Target: MmcQ/YjbR family DNA-binding protein from Alphaproteobacteria

Target sequence: MATLDDLRRLSLALPGAHEVTYKGAPWFNVGRKTFALVWNDRAVLKLDRAHQDLLFEIRPDVFQPCKVATVHWSYVDLAALEDAELETLVREAWTQIVPKKVSRAAG

Starting minibinder sequence: SDDERINRLRMEVLGFQDRFDEARSPAGKRAAARAFDAVLRSIRRQITPAALAEFAEVRREAEEYVADN

Predicted complex (target, then binder):
């Protein structure tokens, strides 16, 4: 199933993405905005708000609320995902934070 | 520790950016920015000047997006 190496590979394949390491954990950014990270050894994605709320309800063993400070994102159990499923979610996360002017691939 | 405190503040930045981006009015965006300024003021003695400058830059960039709209 999916691993942190898969998350890293899929994240860095997206336009403008880069990795920053904080306390030994990767954060994946475009510019100064983050779409994926590791927090307390758990993967976290910024998903569409309606979609993540649905996932919390229908797949609570895979997706749980990440409520740290004022963040309300999604913890994701990578080991429970197929690689293709993870790729779709990572791309969704990237679209949440990419400025319209930077989304060259879509234009 | 200072590292843990700074790392927690990075999560505060994500929350600020979410609130700022989701606000549909200039007043709402200003409220998000003022709330984040208050967070920075409350912890400035507990982090390095370099970290404080990094977080202030993130706030200033959000204001630039407002000016473009």
């Amino acid at each position: 199933m999916a691993t942190l190496d898969d998350l890293r590979r899929l994240s860095l394949a997206l336009p403008g993405a880069h990795e920053v390491t904080y306390k030994g954990a990767p954060w994946f950014n475009v510019g100064r905005k983050t779409f994926a990270l590791v927090w307390n050894d758990r993967a976290v994605l910024k998903l569409d708000r309606a979609h993540q709320d649905l996932l919390f309800e229908i797949r609570p063993d895979v997706f749980q609320p990440c409520k740290v400070a004022t963040v309300h994102w999604s913890y994701v159990d990578l080991a429970a995902l197929e690689d293709a499923e993870l790729e779709t979610l990572v791309r969704e996360a990237w679209t949440q934070i990419v400025p319209k002017k930077v989304s060259r691939a879509a234009g | 520790s200072d590292d843990e405190r700074i790392n927690r503040l990075r999560m505060e930045v994500l929350g600020f950016q979410d609130r700022f981006d989701e606000a549909r009015s200039p007043a709402g965006k200003r409220a998000a920015a003022r709330a984040f300024d208050a967070v920075l003021r409350s912890i400035r003695r507990q982090i390095t000047p370099a970290a404080l400058a990094e977080f202030a830059e993130v706030r200033r960039e959000a204001e630039e997006y407002v000016a473009d709209n």

All structures and binding outcomes here are computed predictions, not measurements.

## Mutant 1

Problem: The starting binder is the first incumbent, the design to beat. Its Asp3 (helix 1) touches target Lys23, while Ala31 (helix 2) has no steady target contact. Does changing aspartate 3 to proline and alanine 31 to arginine undermine binding?

Solution: No, predicted binding keeps pace, and the incumbent stays. Pro3 still meets target Lys23 and Arg31 finds no partner, which may explain the tie.

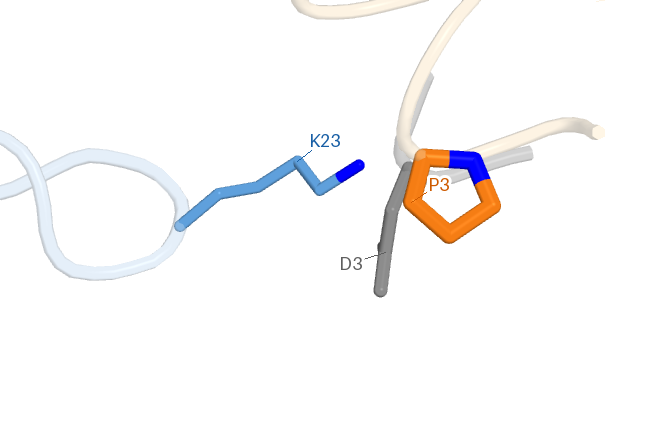
Aspartate 3 to proline beside target Lys23, with the old side chain gray, the new one orange and the target blue. These views use one predicted model apiece and draw its polar contacts as dashes; the text follows the consensus of the predictions, so the two can differ.

## Mutant 2

Problem: In binder helix 1, Asn7 touches target Lys23 and Trp39, and Glu12 touches target Ala69. True or false: changing asparagine 7 to methionine and glutamate 12 to histidine strengthens binding.

Solution: True, predicted binding improves, and both changes carry forward. Met7 lies against target Tyr22, Trp27 and Trp39, while His12 keeps the Ala69 contact. A flexible, nonpolar side chain probably suits those aromatic rings, though neither change is tested alone.

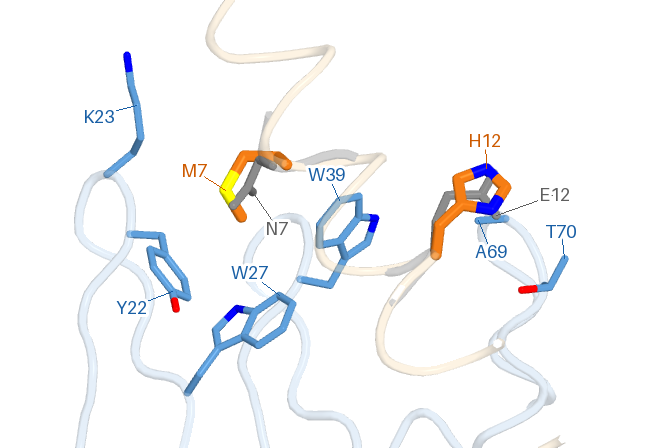
Asparagine 7 to methionine and glutamate 12 to histidine, with target Tyr22, Trp27, Trp39 and Ala69.

## Mutant 3

Problem: In helix 1, Arg8 grazes target Trp39 and Ala69, and Arg10 rests on target Tyr22 and Trp27. How is binding affected by changing arginine 8 to leucine and arginine 10 to lysine?

Solution: Positively, by prediction, so this becomes the incumbent. Leu8 settles against target Ala69, and Lys10 adds a hydrogen bond to target Tyr22. Binder Glu54 and Glu64 gain salt bridges to target Lys23 and Arg32, respectively. Any of these could contribute.

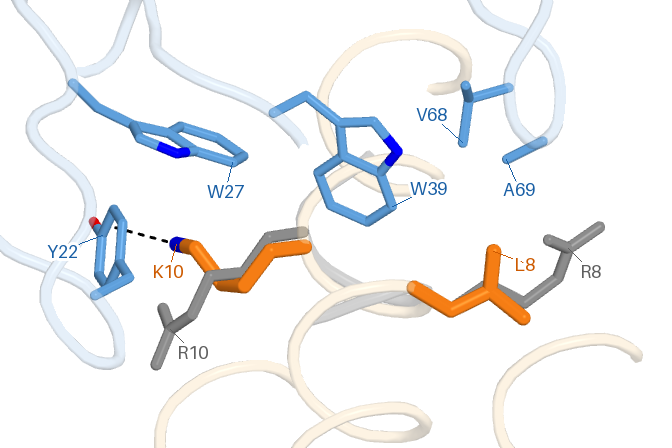
Arginine 8 to leucine and arginine 10 to lysine, with target Tyr22, Trp27 and Ala69.

## Mutant 4

Problem: Binder Leu8 touches target Ala69, while Ala56 (helix 3) has no lasting target contact. Is the binder worse after changing leucine 8 to arginine and alanine 56 to arginine?

Solution: No, it is predicted to bind about the same, and the incumbent stays. Arg8 only brushes target Trp39, Val68 and Ala69, and Arg56 engages nothing on the target. Leucine therefore seems dispensable at position 8.

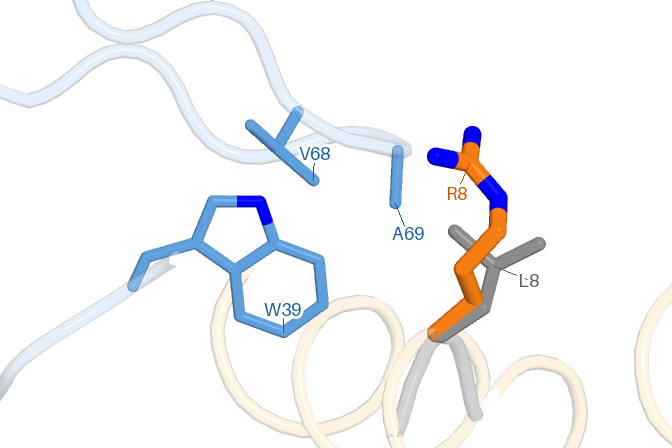
Leucine 8 to arginine, with target Trp39, Val68 and Ala69.

## Mutant 5

Problem: Binder Gln17 (helix 1) hydrogen-bonds to the backbone of target Arg32, a residue that binder Tyr65 (helix 3) also touches. Does changing glutamine 17 to tyrosine and tyrosine 65 to aspartate undermine the incumbent's hold?

Solution: Yes, predicted binding falls sharply. Tyr17 leans on target Lys33 without the hydrogen bond, Asp65 makes no steady contact, and binder Glu64 and Asp68 lose their salt bridges to target Arg32. Loosening around that arginine is a likely cause.

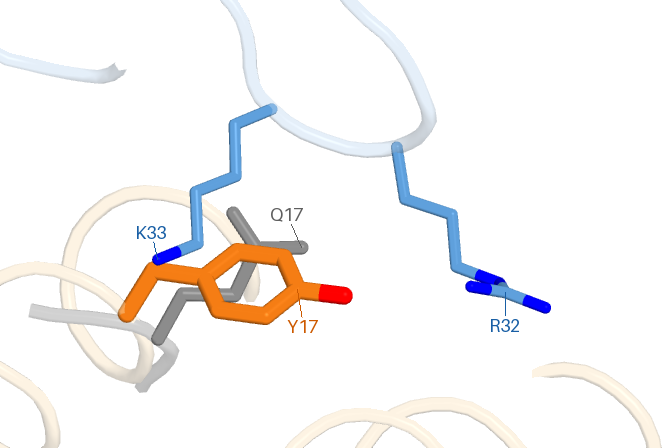
Glutamine 17 to tyrosine, with target Arg32 and Lys33.

## Mutant 6

Problem: Neither binder Arg5 (helix 1) nor Leu52 (helix 3) steadily touches the target. True or false: changing arginine 5 to leucine and leucine 52 to glutamate strengthens binding.

Solution: False; predicted binding gets far weaker. Neither new residue engages the target, so contacts do not explain it. A charge replacing Leu52 might disturb the binder's own fold.

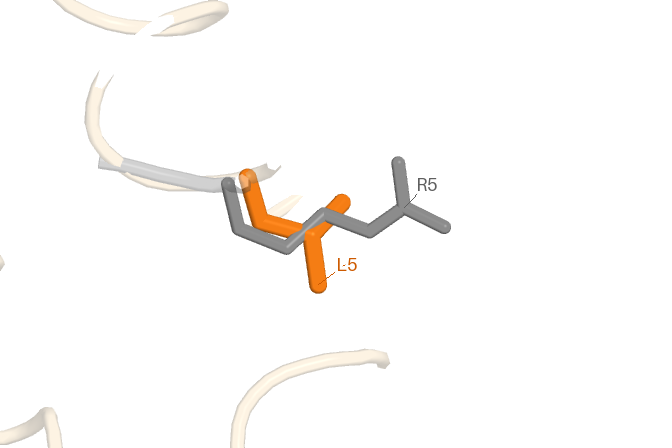
Arginine 5 to leucine, with no target residue near enough to draw.

## Mutant 7

Problem: Binder Leu8 meets target Ala69, and binder Tyr65 meets target Arg32. How is binding affected by changing leucine 8 to phenylalanine and tyrosine 65 to phenylalanine?

Solution: Negatively, with a large predicted loss. Phe8 touches target Val68 and Ala69, while Phe65 switches to target Lys33. Either the bulk at position 8 or the missing hydroxyl at 65 could be responsible.

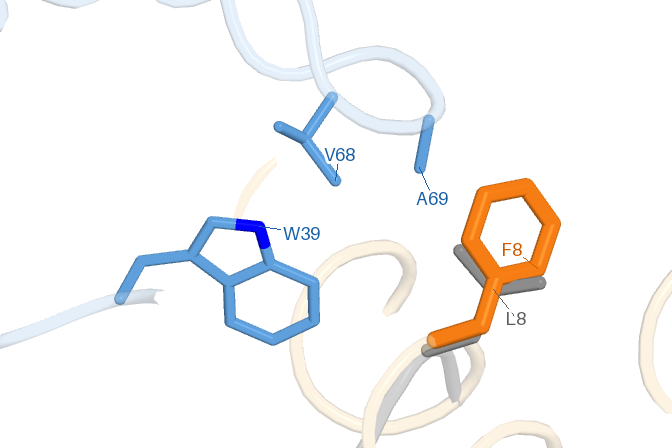
Leucine 8 to phenylalanine, with target Trp39, Val68 and Ala69.

## Mutant 8

Problem: Binder Leu14 (helix 1) nestles against target Trp27, Val71 and Trp73; binder Ile43 (helix 2) has no steady target contact. Is the binder worse after changing leucine 14 to proline and isoleucine 43 to valine?

Solution: Yes, it is predicted to bind far worse, and it cannot be reliably placed on the target. Proline lacks the backbone hydrogen that a helix needs, so it probably disrupts helix 1.

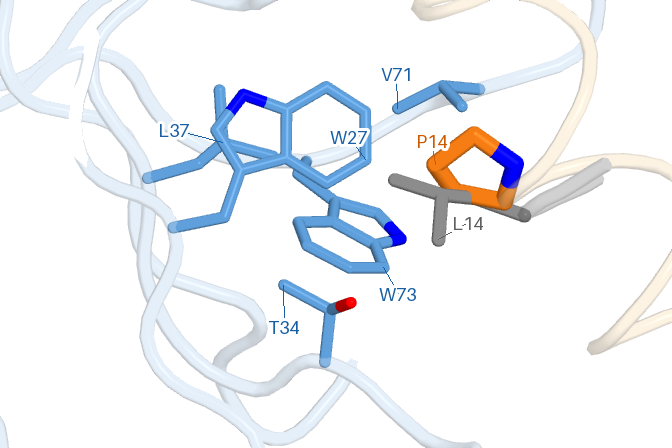
Leucine 14 to proline, overlaid on the incumbent's pose, with target Trp27, Val71 and Trp73.

## Mutant 9

Problem: In the binder, Leu8 touches target Ala69, Ala35 (helix 2) has no target partner, and Glu54 (helix 3) pairs with target Lys23. Does changing leucine 8 to arginine, alanine 35 to arginine and glutamate 54 to aspartate undermine binding?

Solution: Yes, the predicted loss is large. Arg8 skims the target, Arg35 makes no steady contact, and Asp54 keeps the salt bridge, so contacts explain little. Since mutant 4 tolerates Arg8, suspicion falls on the other changes or the combination.

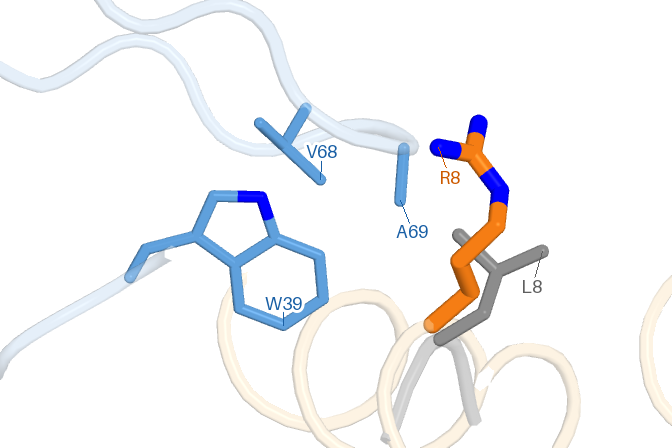
Leucine 8 to arginine, beside target Trp39, Val68 and Ala69.

## Mutant 10

Problem: Binder Met11 (helix 1) contacts target Trp27, Leu37, Trp39, Val68 and Val71. Its neighbours Leu8 and Lys10 meet target Ala69 and the Tyr22 and Trp27 rings, respectively. True or false: changing leucine 8 to glutamate, lysine 10 to arginine and methionine 11 to proline strengthens binding.

Solution: False; predicted binding is far weaker, and the binder shifts. Glu8 grazes target Lys23, Arg10 touches target Val20, Tyr22 and Trp27, and Pro11 reaches only Tyr22. Proline plausibly both distorts the helix and vacates a nonpolar patch.

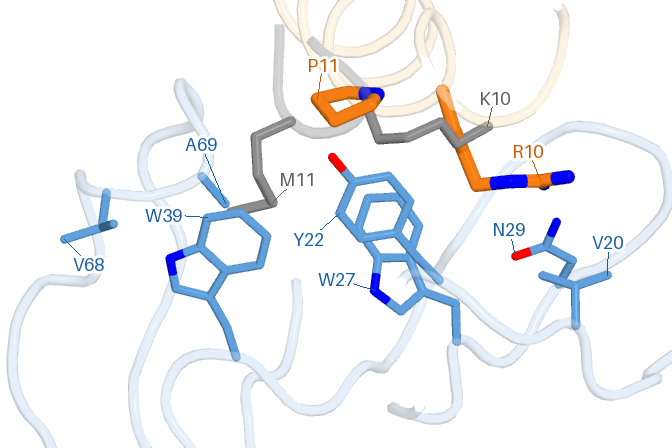
Methionine 11 to proline and lysine 10 to arginine, with target Val20, Tyr22, Trp27 and Trp39.

## Mutant 11

Problem: In the binder, Leu8 touches target Ala69, Lys10 hydrogen-bonds to target Tyr22, and Glu54 pairs with target Lys23. How is binding affected by changing leucine 8 to arginine, lysine 10 to arginine and glutamate 54 to aspartate?

Solution: Positively, in the prediction, and all three carry forward. Each keeps its predecessor's contacts, and binder Gln17 gains one with target Lys33. Only Asp54 separates this incumbent from mutant 2, suggesting that the shorter acid helps. That makes Arg35 the likelier problem in mutant 9.

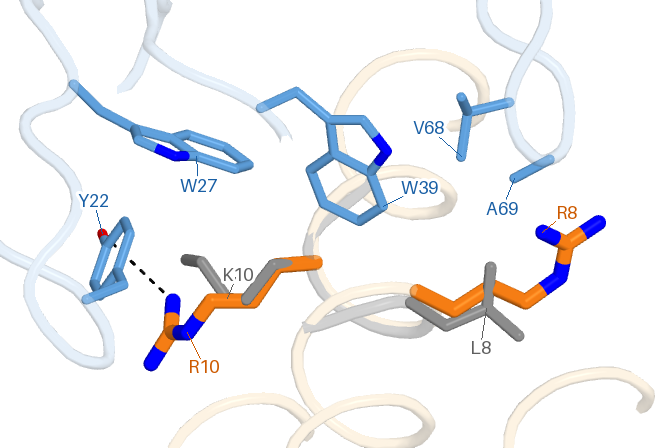
Lysine 10 to arginine and leucine 8 to arginine, with target Tyr22, Trp27 and Ala69.

## Mutant 12

Problem: In helix 1, Met7 touches target Tyr22, Lys23, Trp27 and Trp39, while binder Arg19 has no target partner. Is the binder worse after changing methionine 7 to glutamate and arginine 19 to aspartate?

Solution: Yes, its modelled binding is far worse. Glu7 retains only target Trp39, Asp19 stays unengaged, and binder Arg10 loses its hydrogen bond. A charged carboxylate probably suits the aromatic patch poorly.

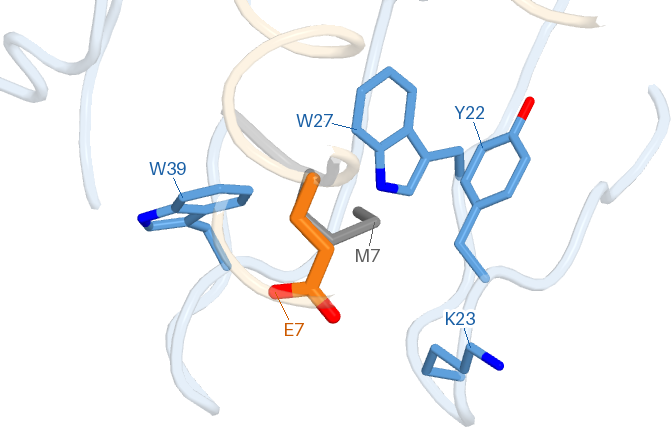
Methionine 7 to glutamate, with target Tyr22, Lys23, Trp27 and Trp39.

## Mutant 13

Problem: Binder Met11 and Leu14 together cover target Trp27, Trp39, Val68, Val71 and Trp73. Does changing methionine 11 to leucine and leucine 14 to alanine undermine that fit?

Solution: Yes, predicted binding drops steeply. Leu11 keeps methionine's partners, but Ala14 reaches only target Trp73. Lost nonpolar bulk at position 14 is the likelier cause, although Leu11's branched shape may also matter.

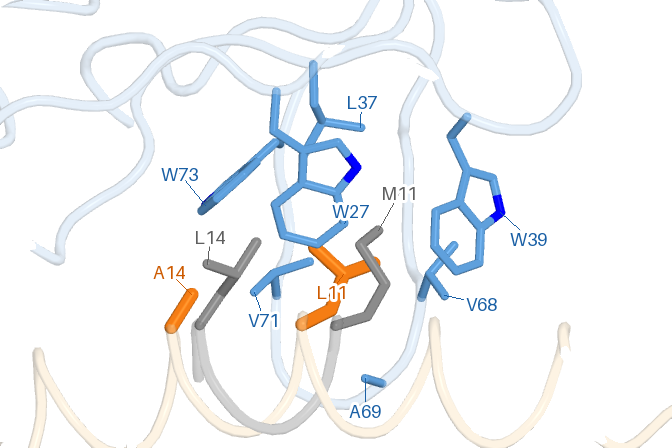
Methionine 11 to leucine and leucine 14 to alanine, with target Trp27, Trp39, Val71 and Trp73.

## Mutant 14

Problem: In helix 3, Glu64 forms a salt bridge with target Arg32, and Tyr65 lies against target Arg32 and Lys33. True or false: changing glutamate 64 to aspartate and tyrosine 65 to glutamine strengthens binding.

Solution: False; computed binding is much weaker. Neither new residue holds a target contact, perhaps for lack of reach. Binder Glu61 picks up a salt bridge to target Arg32, apparently without making up the loss.

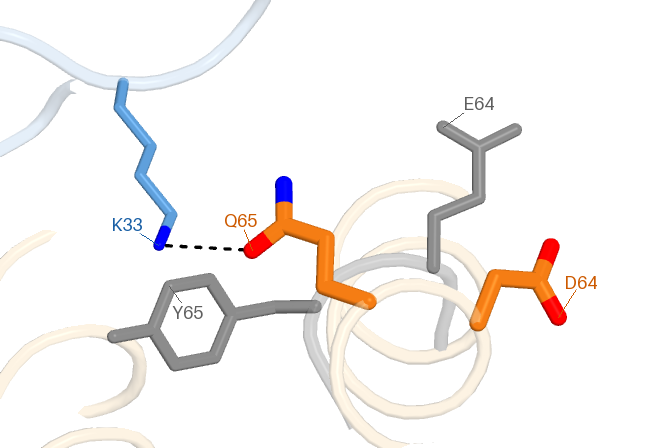
Glutamate 64 to aspartate and tyrosine 65 to glutamine near target Lys33, with the incumbent overlaid on the new pose.

## Mutant 15

Problem: Binder Leu14 touches target Trp27, Val71 and Trp73, and binder Asp68 (helix 3) pairs with target Arg32. How is binding affected by changing leucine 14 to glutamate and aspartate 68 to isoleucine?

Solution: Negatively, by a wide predicted margin. Glu14 hydrogen-bonds to target Thr34 and touches Lys33 and Trp73, but leaves Trp27 and Val71. Binder Ile68 has no partner. The new hydrogen bonds seemingly cannot repay the lost packing and salt bridge.

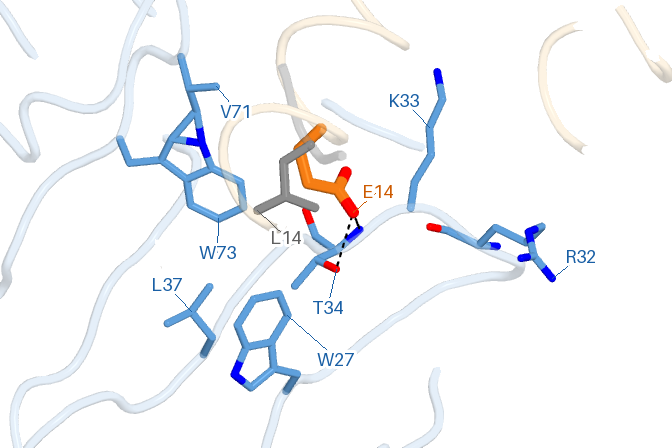
Leucine 14 to glutamate, with target Trp27, Lys33, Thr34, Val71 and Trp73.

## Mutant 16

Problem: Binder Asp3 pairs with target Lys23, while binder Arg10 rests on target Tyr22 and Trp27 and hydrogen-bonds to the tyrosine. Is the binder worse after changing aspartate 3 to tyrosine and arginine 10 to leucine?

Solution: Yes, it is expected to bind far worse. Neither replacement holds the target, the binder shifts, and its Met7 leaves target Trp27. The lost polar contacts probably help position helix 1.

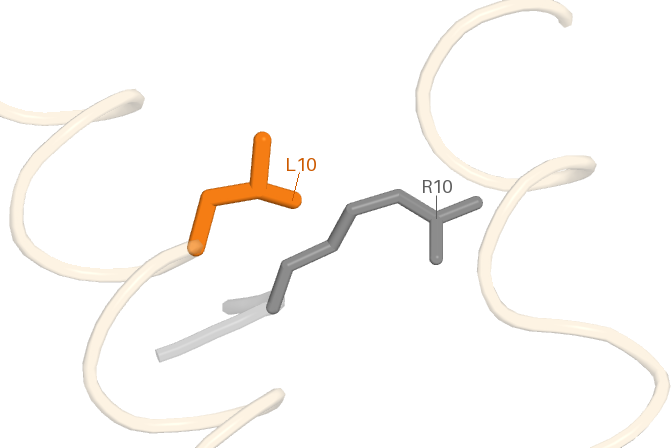
Arginine 10 to leucine, with the incumbent overlaid on the new pose and no target residue near enough to draw.

## What the predictions favor

The best design is mutant 11, predicted to bind far better than the start. It carries asparagine 7 to methionine, glutamate 12 to histidine and glutamate 54 to aspartate.

Final sequence: SDDERIMRLRMHVLGFQDRFDEARSPAGKRAAARAFDAVLRSIRRQITPAALADFAEVRREAEEYVADN

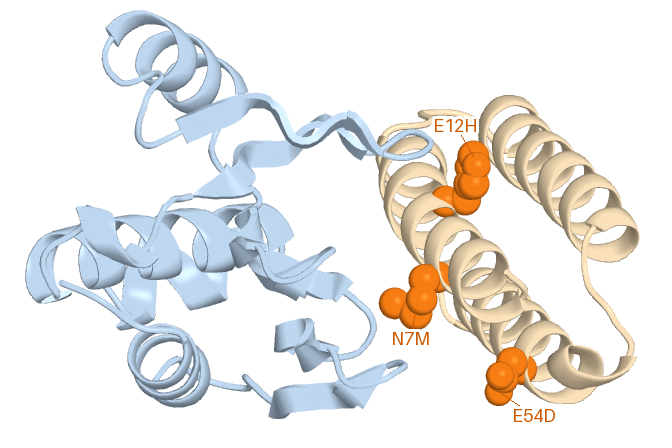
The final complex, with the target pale blue, the binder pale orange and side chains that differ from the start as orange spheres.

The predictions favor an unbroken helix 1 that lays sizeable nonpolar side chains, Met7, Met11 and Leu14, across the target's Tyr22, Trp27, Trp39, Val68, Val71 and Trp73. Beside them, binder position 10 suits arginine or lysine, which can hydrogen-bond to target Tyr22, and position 8 accepts arginine or leucine.

Around this patch, they favor acids facing the target's positive charges: binder Asp3 and Asp54 at target Lys23, Asp18 and Asp21 at target Lys33, Asp18 also at target Lys46, and Glu64 and Asp68 at target Arg32. Binder Gln17 and Tyr65 add a hydrogen bond and packing at that arginine.

Judging from mutants with several changes each, the predictions disfavor proline in the middle of helix 1, acids at positions 7 or 14, a small residue at 14, and replacing Tyr65. New charges away from the interface, as at positions 35 and 52, may also be costly.